The target is a Tex-like protein from Strongyloidea: MHEEKWLLDCTLEDVLTDEVSIPHRVASKLVKLFAEGNEVAYIARYRADAHEGMSCDQIRHSFKVFNETKELNKKVEKAIANVTTKIKSEPDLKLAVERLKSSREIADINEITQLYASARKTKASIARELGLEEVAQGILEGKSFKLEQFAGSKPELKNLKIVEQHVANAMADLLNKMQETQDAVRRM

The starting design is a 94-residue minibinder: SRDHKILEFMIGDFEILLRALEISYKRGDIDMAKFLARVIDEYLRRAARKFERVRERRDGEDEEREIERLEERFRRLERRYERLLRKIREDQDD

Modelled complex:
Amino acid sequence: MHEEKWLLDCTLEDVLTDEVSIPHRVASKLVKLFAEGNEVAYIARYRADAHEGMSCDQIRHSFKVFNETKELNKKVEKAIANVTTKIKSEPDLKLAVERLKSSREIADINEITQLYASARKTKASIARELGLEEVAQGILEGKSFKLEQFAGSKPELKNLKIVEQHVANAMADLLNKMQETQDAVRRM
Amino acid sequence: SRDHKILEFMIGDFEILLRALEISYKRGDIDMAKFLARVIDEYLRRAARKFERVRERRDGEDEEREIERLEERFRRLERRYERLLRKIREDQDD
């Protein structure tokens, strides 16, 4: 019980207070009763001293929030372990951990994990998201493109110079990928 | 070793870029040729730094001979690029 690390930047009591709209003193008593393993029906019938007039539906909702928040905390623990193995920059790791601890639902964890999975995006990845990877590949193959046609096509592509820089970044990445493939073949 | 692989890949990359430049110039696509020349110039600045680091870490006679062979291949590609760059600049001055 006290060996379980609570990593979220909020308490179970705070979450219940906010999500169920009950006084903090009531949330505190319910958290204790739920942690002791008491069932909703028992609390509703015999512990009016703790819930202070809550309906069975409200207590059931509180129990759901309690369990979901505990499960969220377990997922945050796993996500912290995950990003710790993947993020090499100490400041970036610290920021990712703090953001994970501020999660309030599973989707928050997924968004943060995905963001830091792509934190190593090269400038080439940005060009790929702007739709310039096929242009870069074609140029390396000797195909003809009028790069001016991409200037102004998106807010990120304001002028020709910016288009050229993104295309150049994508070309460099494509060349590196060719090297990795050639190196793997030579090892066979 | 690793240094030889890096140099081989750099020469391969340069050859790909130069071929694309030659194709663009022969087709009359001078704007693309000028773009590719700027890309190659940036690549050459980085390549010069890599060759310098490789020379500082030479590990023996066999390694030195292989690096010299790679340098000669690179110099041949540079001469092709310089000739083509002169043609592009002459067209630009029209």

The target site has a hydrophobic core, including I139, L147, V167, M171 and L175, bordered by a loop from G142 to F145 and a polar stretch around Q179 and D183. The binder's first helix runs past D183 and L175 toward that loop, while its second covers I139 and M171.

All structures here are computed, and every change in binding reflects a model's prediction for the interface, not a measurement. Each variant is made from the best design so far, the template. Mutations are always in the binder, and residues numbered above 94 belong to the target.

## Variant 1

Do E8D, L17H and M32N improve predicted affinity? No, it drops sharply. In the template, E8 forms a salt bridge with target R186, L17 rests on L175, and M32 lies against I139, F145 and L147. The variant cannot be placed reliably on the target. Shortening the acid or replacing either hydrophobic contact could be responsible.

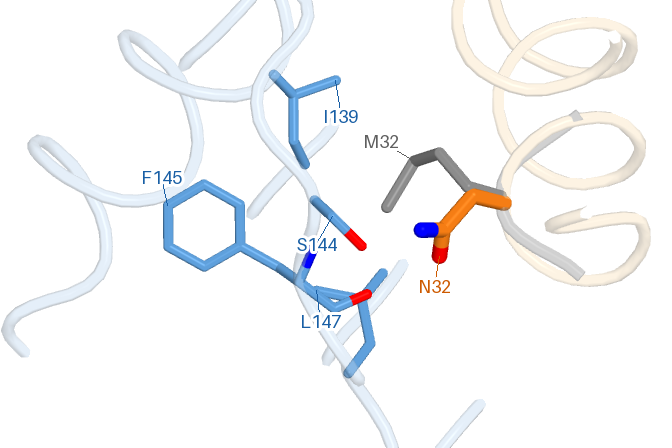
M32N overlaid on the template's pose, with the old side chain gray, the new one orange, and target I139, S144, F145 and L147 blue. These views use one predicted model apiece and draw its polar contacts as dashes; the text counts only contacts that most of the models share.

## Variant 2

With F9V, I16L and D29A, is the predicted binder stronger or weaker? Much weaker, with no dependable pose. On the first helix, F9 normally meets target Q179 and D183, and I16 meets L175; in the binder's loop, D29 hydrogen-bonds to S144. Valine lacks the ring's reach and alanine cannot make that side-chain bond, so both are plausible costs.

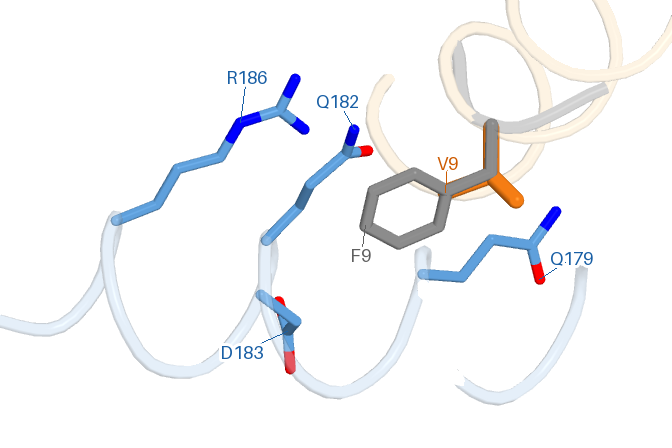
F9V overlaid on the template's pose, near target Q179, D183 and R186.

## Variant 3

Are D13K, R19I and F35Y deleterious to modelled binding? Yes, severely, and the binder's position becomes uncertain. Template D13 touches target L175 and bonds to Q179, while R19 has no lasting partner. F35, on the second helix, sits among L147, E164, V167, A168 and M171. That largely nonpolar pocket may resist a hydroxyl, although the tyrosine is not tested alone.

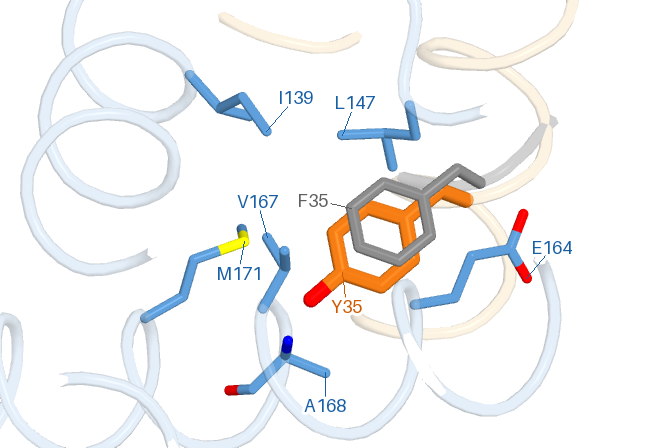
F35Y overlaid on the template's pose, among target L147, E164, V167 and M171.

## Variant 4

What is the expected effect of F14L and D31Q? They are expected to enhance binding. D31, on the second helix, puts a negative charge near target E148; neutral Q31 makes no steady contact. Relief of repulsion is a reasonable inference. Position 14 has no regular target partner before or after, so contacts cannot explain any contribution from leucine. Both mutations enter the template.

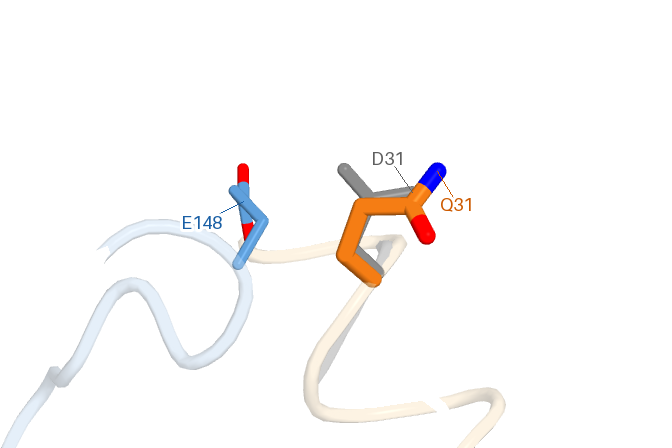
D31Q beside target E148.

## Variant 5

Do D29E and F35L strengthen the binder's predicted hold? No, it becomes far weaker, and no convincing pose emerges. Glutamate keeps the charge of D29, but its extra carbon may misalign the bond to target S144. Leucine keeps position 35 hydrophobic, yet may underfill the pocket between L147 and M171.

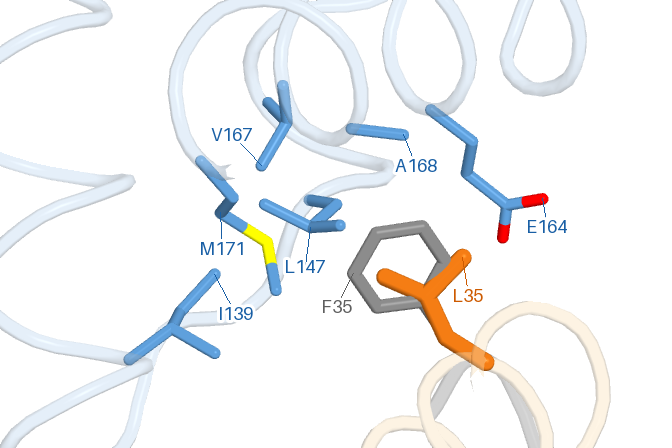
F35L overlaid on the template's pose, among target L147, V167, A168 and M171.

## Variant 6

Does pairing F35L with Y43M raise computed affinity? No, it falls steeply. L35 still reaches target E164, V167 and M171 but loses L147 and A168. Farther along the second helix, M43 gives up the tyrosine's contact with L175. Binder L36 gains M171 and V39 gains A168, apparently too little to replace the two aromatic rings.

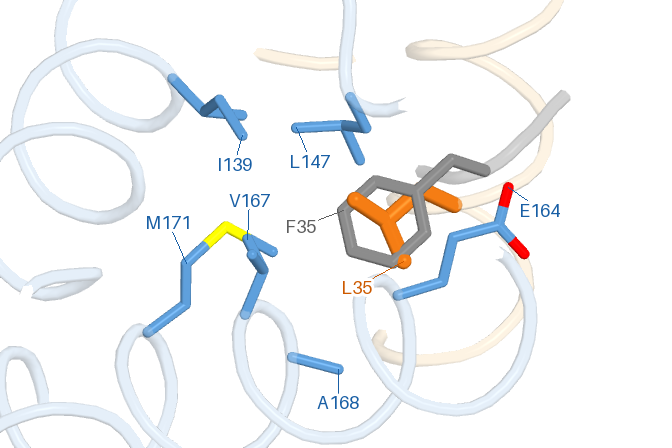
F35L with target L147, E164, V167, A168 and M171.

## Variant 7

Should we expect a stronger or weaker binder from R27D and F35I? A far weaker one, without a trustworthy placement. R27 ends the first helix, bonding to the backbone of target G142 and leaning on S144. Aspartate is shorter and cannot donate that hydrogen bond, while branched isoleucine probably fits the F35 pocket less well than a flat ring.

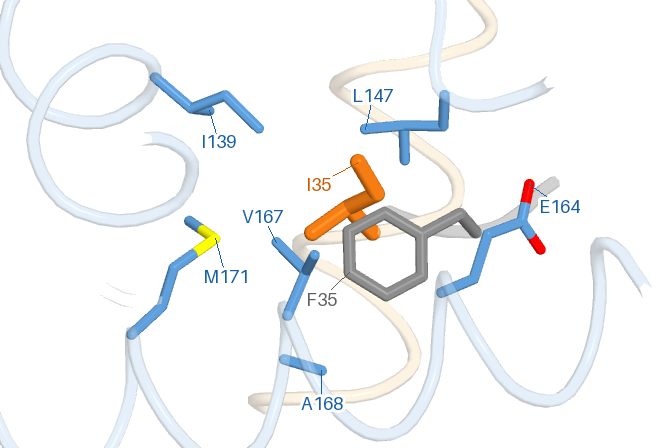
F35I with target L147, V167, A168 and M171.

## Variant 8

Do A20L and L36V harm predicted binding? Yes, they do. A20, on the first helix, only grazes target I139 and L140, and leucine makes fuller contact with L140. However, V36 loses the contact L36 has with I139. The binder also shifts, separating F9 from D183, I23 from G142 and M32 from L147. The local gain seems outweighed by losses across the interface.

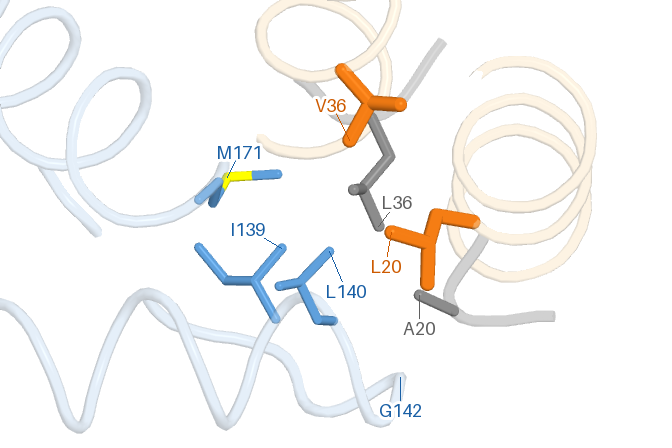
A20L and L36V near target I139, L140, G142 and M171.

## Variant 9

What should D13F, I16W and L17K do to binding? They are expected to diminish it greatly, leaving the pose unresolved. All three original side chains gather around target L175. Two bulky rings may crowd this patch, and lysine brings a charge to a nonpolar surface; their effects cannot be separated.

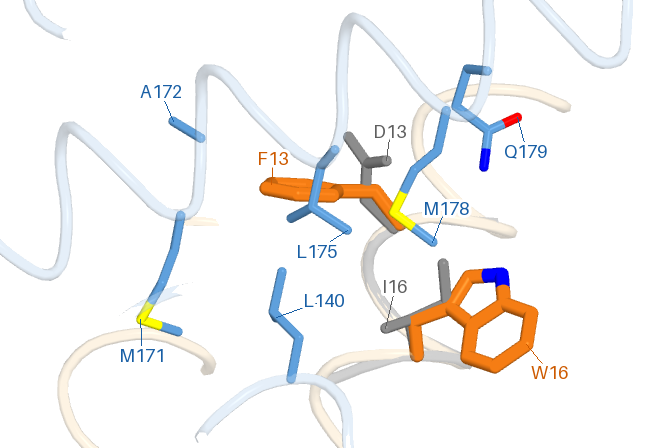
I16W and D13F overlaid on the template's pose, near target L175, M178 and Q179.

## Variant 10

Do A20V and M32F tighten the modelled grip? No, it loosens drastically, and the model finds no reliable arrangement. Valine adds bulk where A20 skims target I139 and L140. Phenylalanine puts a rigid ring where flexible M32 fits against I139, F145 and L147. Crowding at either position is possible.

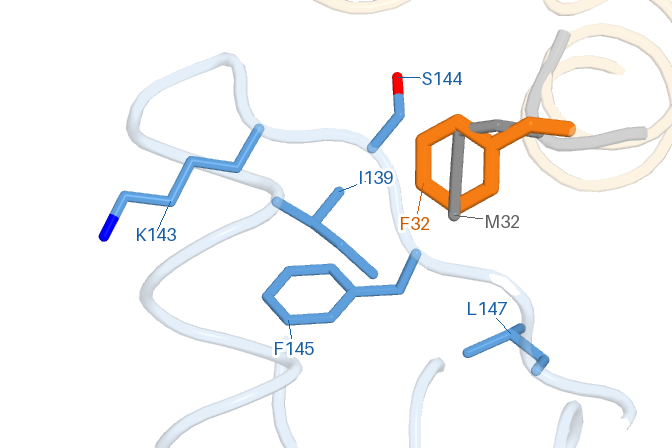
M32F beside target I139, K143, F145 and L147.

## Variant 11

Do F9W, R27Q and M32Q improve predicted affinity? No, it stays about level, so the template is unchanged. Q27 keeps the bond to target G142 but loses S144. Q32 retains I139 and trades packing against F145 and L147 for hydrogen bonds to the backbone of K143 and F145. W9 leaves Q179, touches R99 and bonds to D183. The pose shifts, bringing binder R2 against target D9 and C10 and moving binder K5 away from like-charged R187. Gains and losses may cancel.

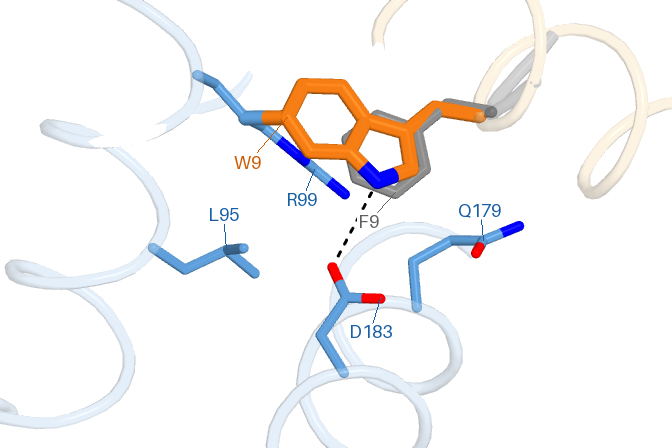
F9W, with the old binder overlaid on the new pose, near target L95, R99, Q179 and D183.

## Variant 12

Which describes A20L with R27T, stronger or weaker predicted binding? Much weaker, with no credible pose. Threonine is probably too short to reach the backbone of target G142 as arginine does. Leucine again enlarges position 20 beside I139 and L140, but it retains a pose when paired with L36V, suggesting that R27T adds to the damage.

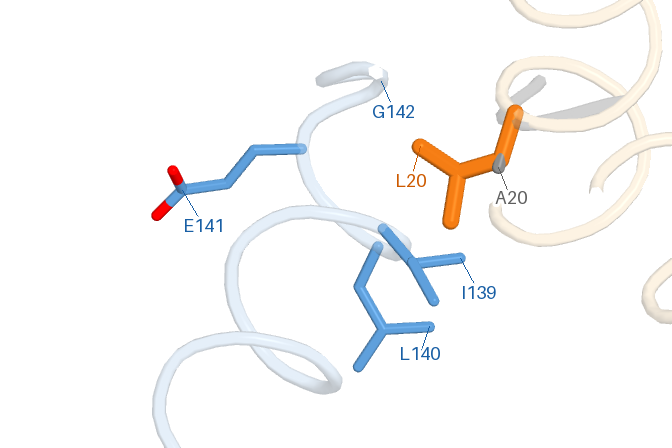
A20L overlaid on the template's pose, beside target I139, L140, E141 and G142.

## Variant 13

Are F9Y, D13S and R53A deleterious to computed binding? No, they are advantageous. Y9 keeps the ring against target Q179 and D183, adds contact with E180, and hydrogen-bonds to D183; a backbone hydrogen bond also links it to Q179. S13 still touches L175 and makes a bond to Q179 that D13 lacks in the current template. Position 53 has no steady partner either way. Adding hydrogen bonds while preserving packing likely helps, and all three mutations carry forward.

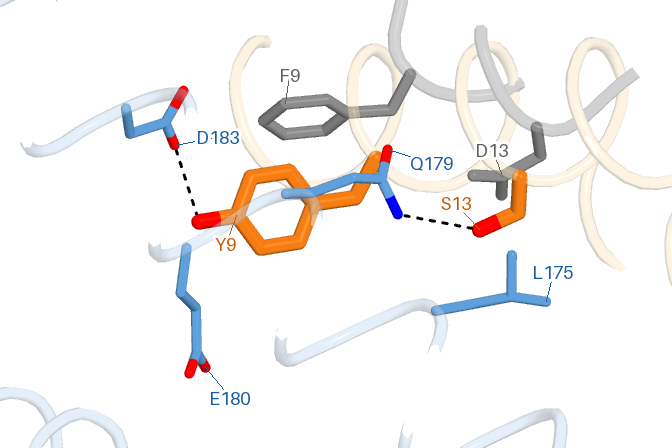
F9Y and D13S with target L175, Q179, E180 and D183.

## Variant 14

What effect should we expect from R27Q, D29N and M32Q? Binding is predicted to improve. Q27 preserves the bond to the backbone of target G142. N29 keeps the S144 bond and adds one to the F145 backbone. Q32 gives up packing against F145 and L147, but holds I139 and bonds to the backbone of K143 and F145.

Amides both donate and accept hydrogen bonds, which plausibly suits this loop's exposed backbone. The same two glutamines bring no net gain alongside F9W, so their value may depend on the accompanying residues. All three mutations join the template.

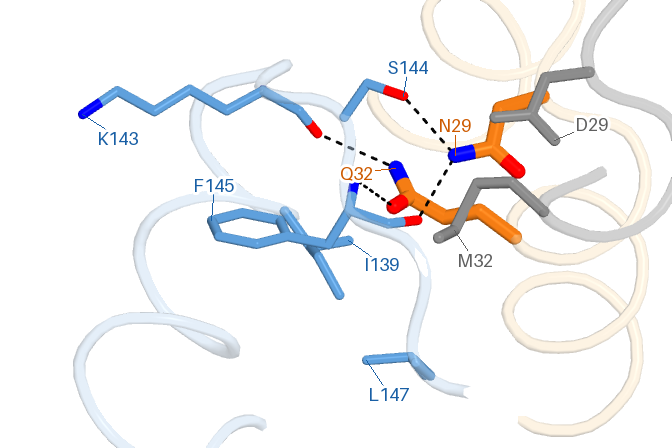
M32Q and D29N beside target I139, K143, S144 and F145.

## Variant 15

Do Y9F, Q27E and F35M strengthen the predicted hold? No, it weakens greatly. Without the hydroxyl, F9 only rests on target Q179, losing E180 and D183. E27 lacks the amide donor and merely brushes G142 and S144. M35 keeps E164 and M171 but loses L147, V167 and A168. The K5 salt bridge to D183 and the S13 bond to Q179 also disappear. New contacts from Q31 to L160 and L36 to M171 evidently do not compensate.

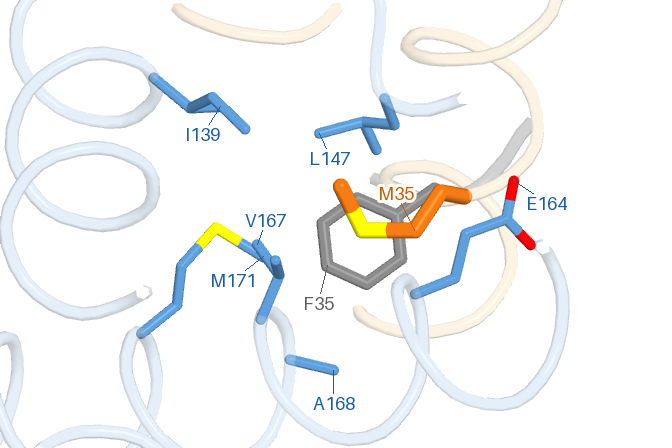
F35M among target L147, E164, V167, A168 and M171.

## Variant 16

Do I6N, A20D and Q27S increase modelled affinity? No, it drops. Position 6 has no steady target contact in either form. D20 reaches target L140, probably at the cost of placing a charge against a hydrophobic side chain. The shorter S27 loses the G142 bond, and binder Y43 parts from L175.

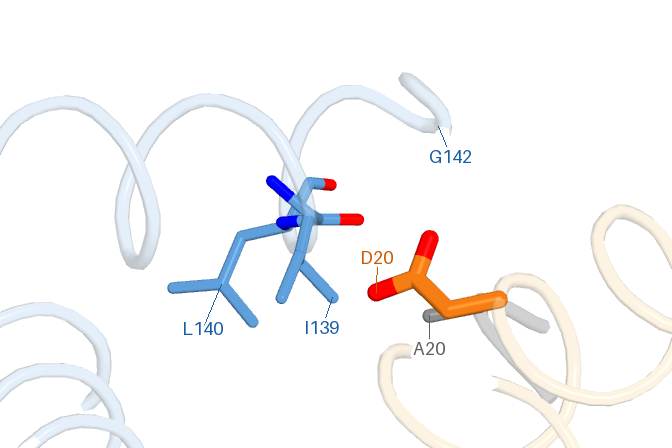
A20D near target I139, L140 and G142.

## What this target asks of a binder

The best design is variant 14, which carries F9Y, D13S, F14L, R27Q, D29N, D31Q, M32Q and R53A. Its modelled interface is confident, and it is predicted to bind far better than the start.

Its sequence is: SRDHKILEYMIGSLEILLRALEISYKQGNIQQAKFLARVIDEYLRRAARKFEAVRERRDGEDEEREIERLEERFRRLERRYERLLRKIREDQDD

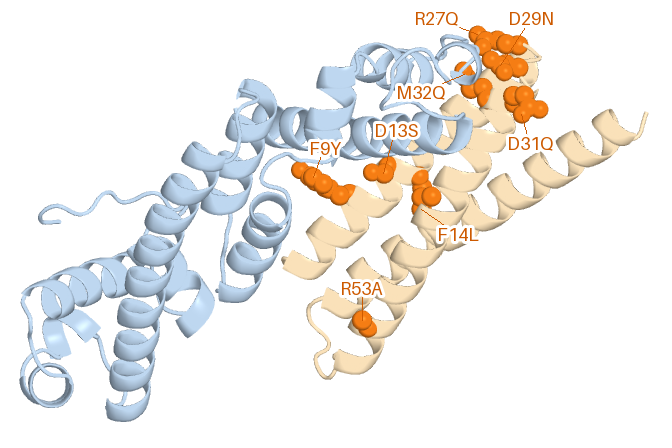
The final complex, with the target pale blue, the binder pale orange, and side chains that differ from the start as orange spheres.

Because the mutations come in groups, preferences at single positions remain inferences. At the centre, the predictions favor phenylalanine at binder position 35, filling the pocket between target L147 and M171. Around it, they favor keeping L36 against I139, and I16, L17 and Y43 around L175.

At the edges, they favor well-placed hydrogen bonds: tyrosine at 9 and serine at 13 for target Q179 and D183, and the amides Q27, N29 and Q32 for the loop from G142 to F145. Salt bridges complete the modelled interface, joining binder R2 to D108 and E111, K5 to D183, and R38 to E164.

The predictions argue against replacing F35, enlarging A20, or crowding target L175 with bulky or charged newcomers. They also disfavor a short or acidic side chain at binder position 27, and an acid at 31, where it faces target E148.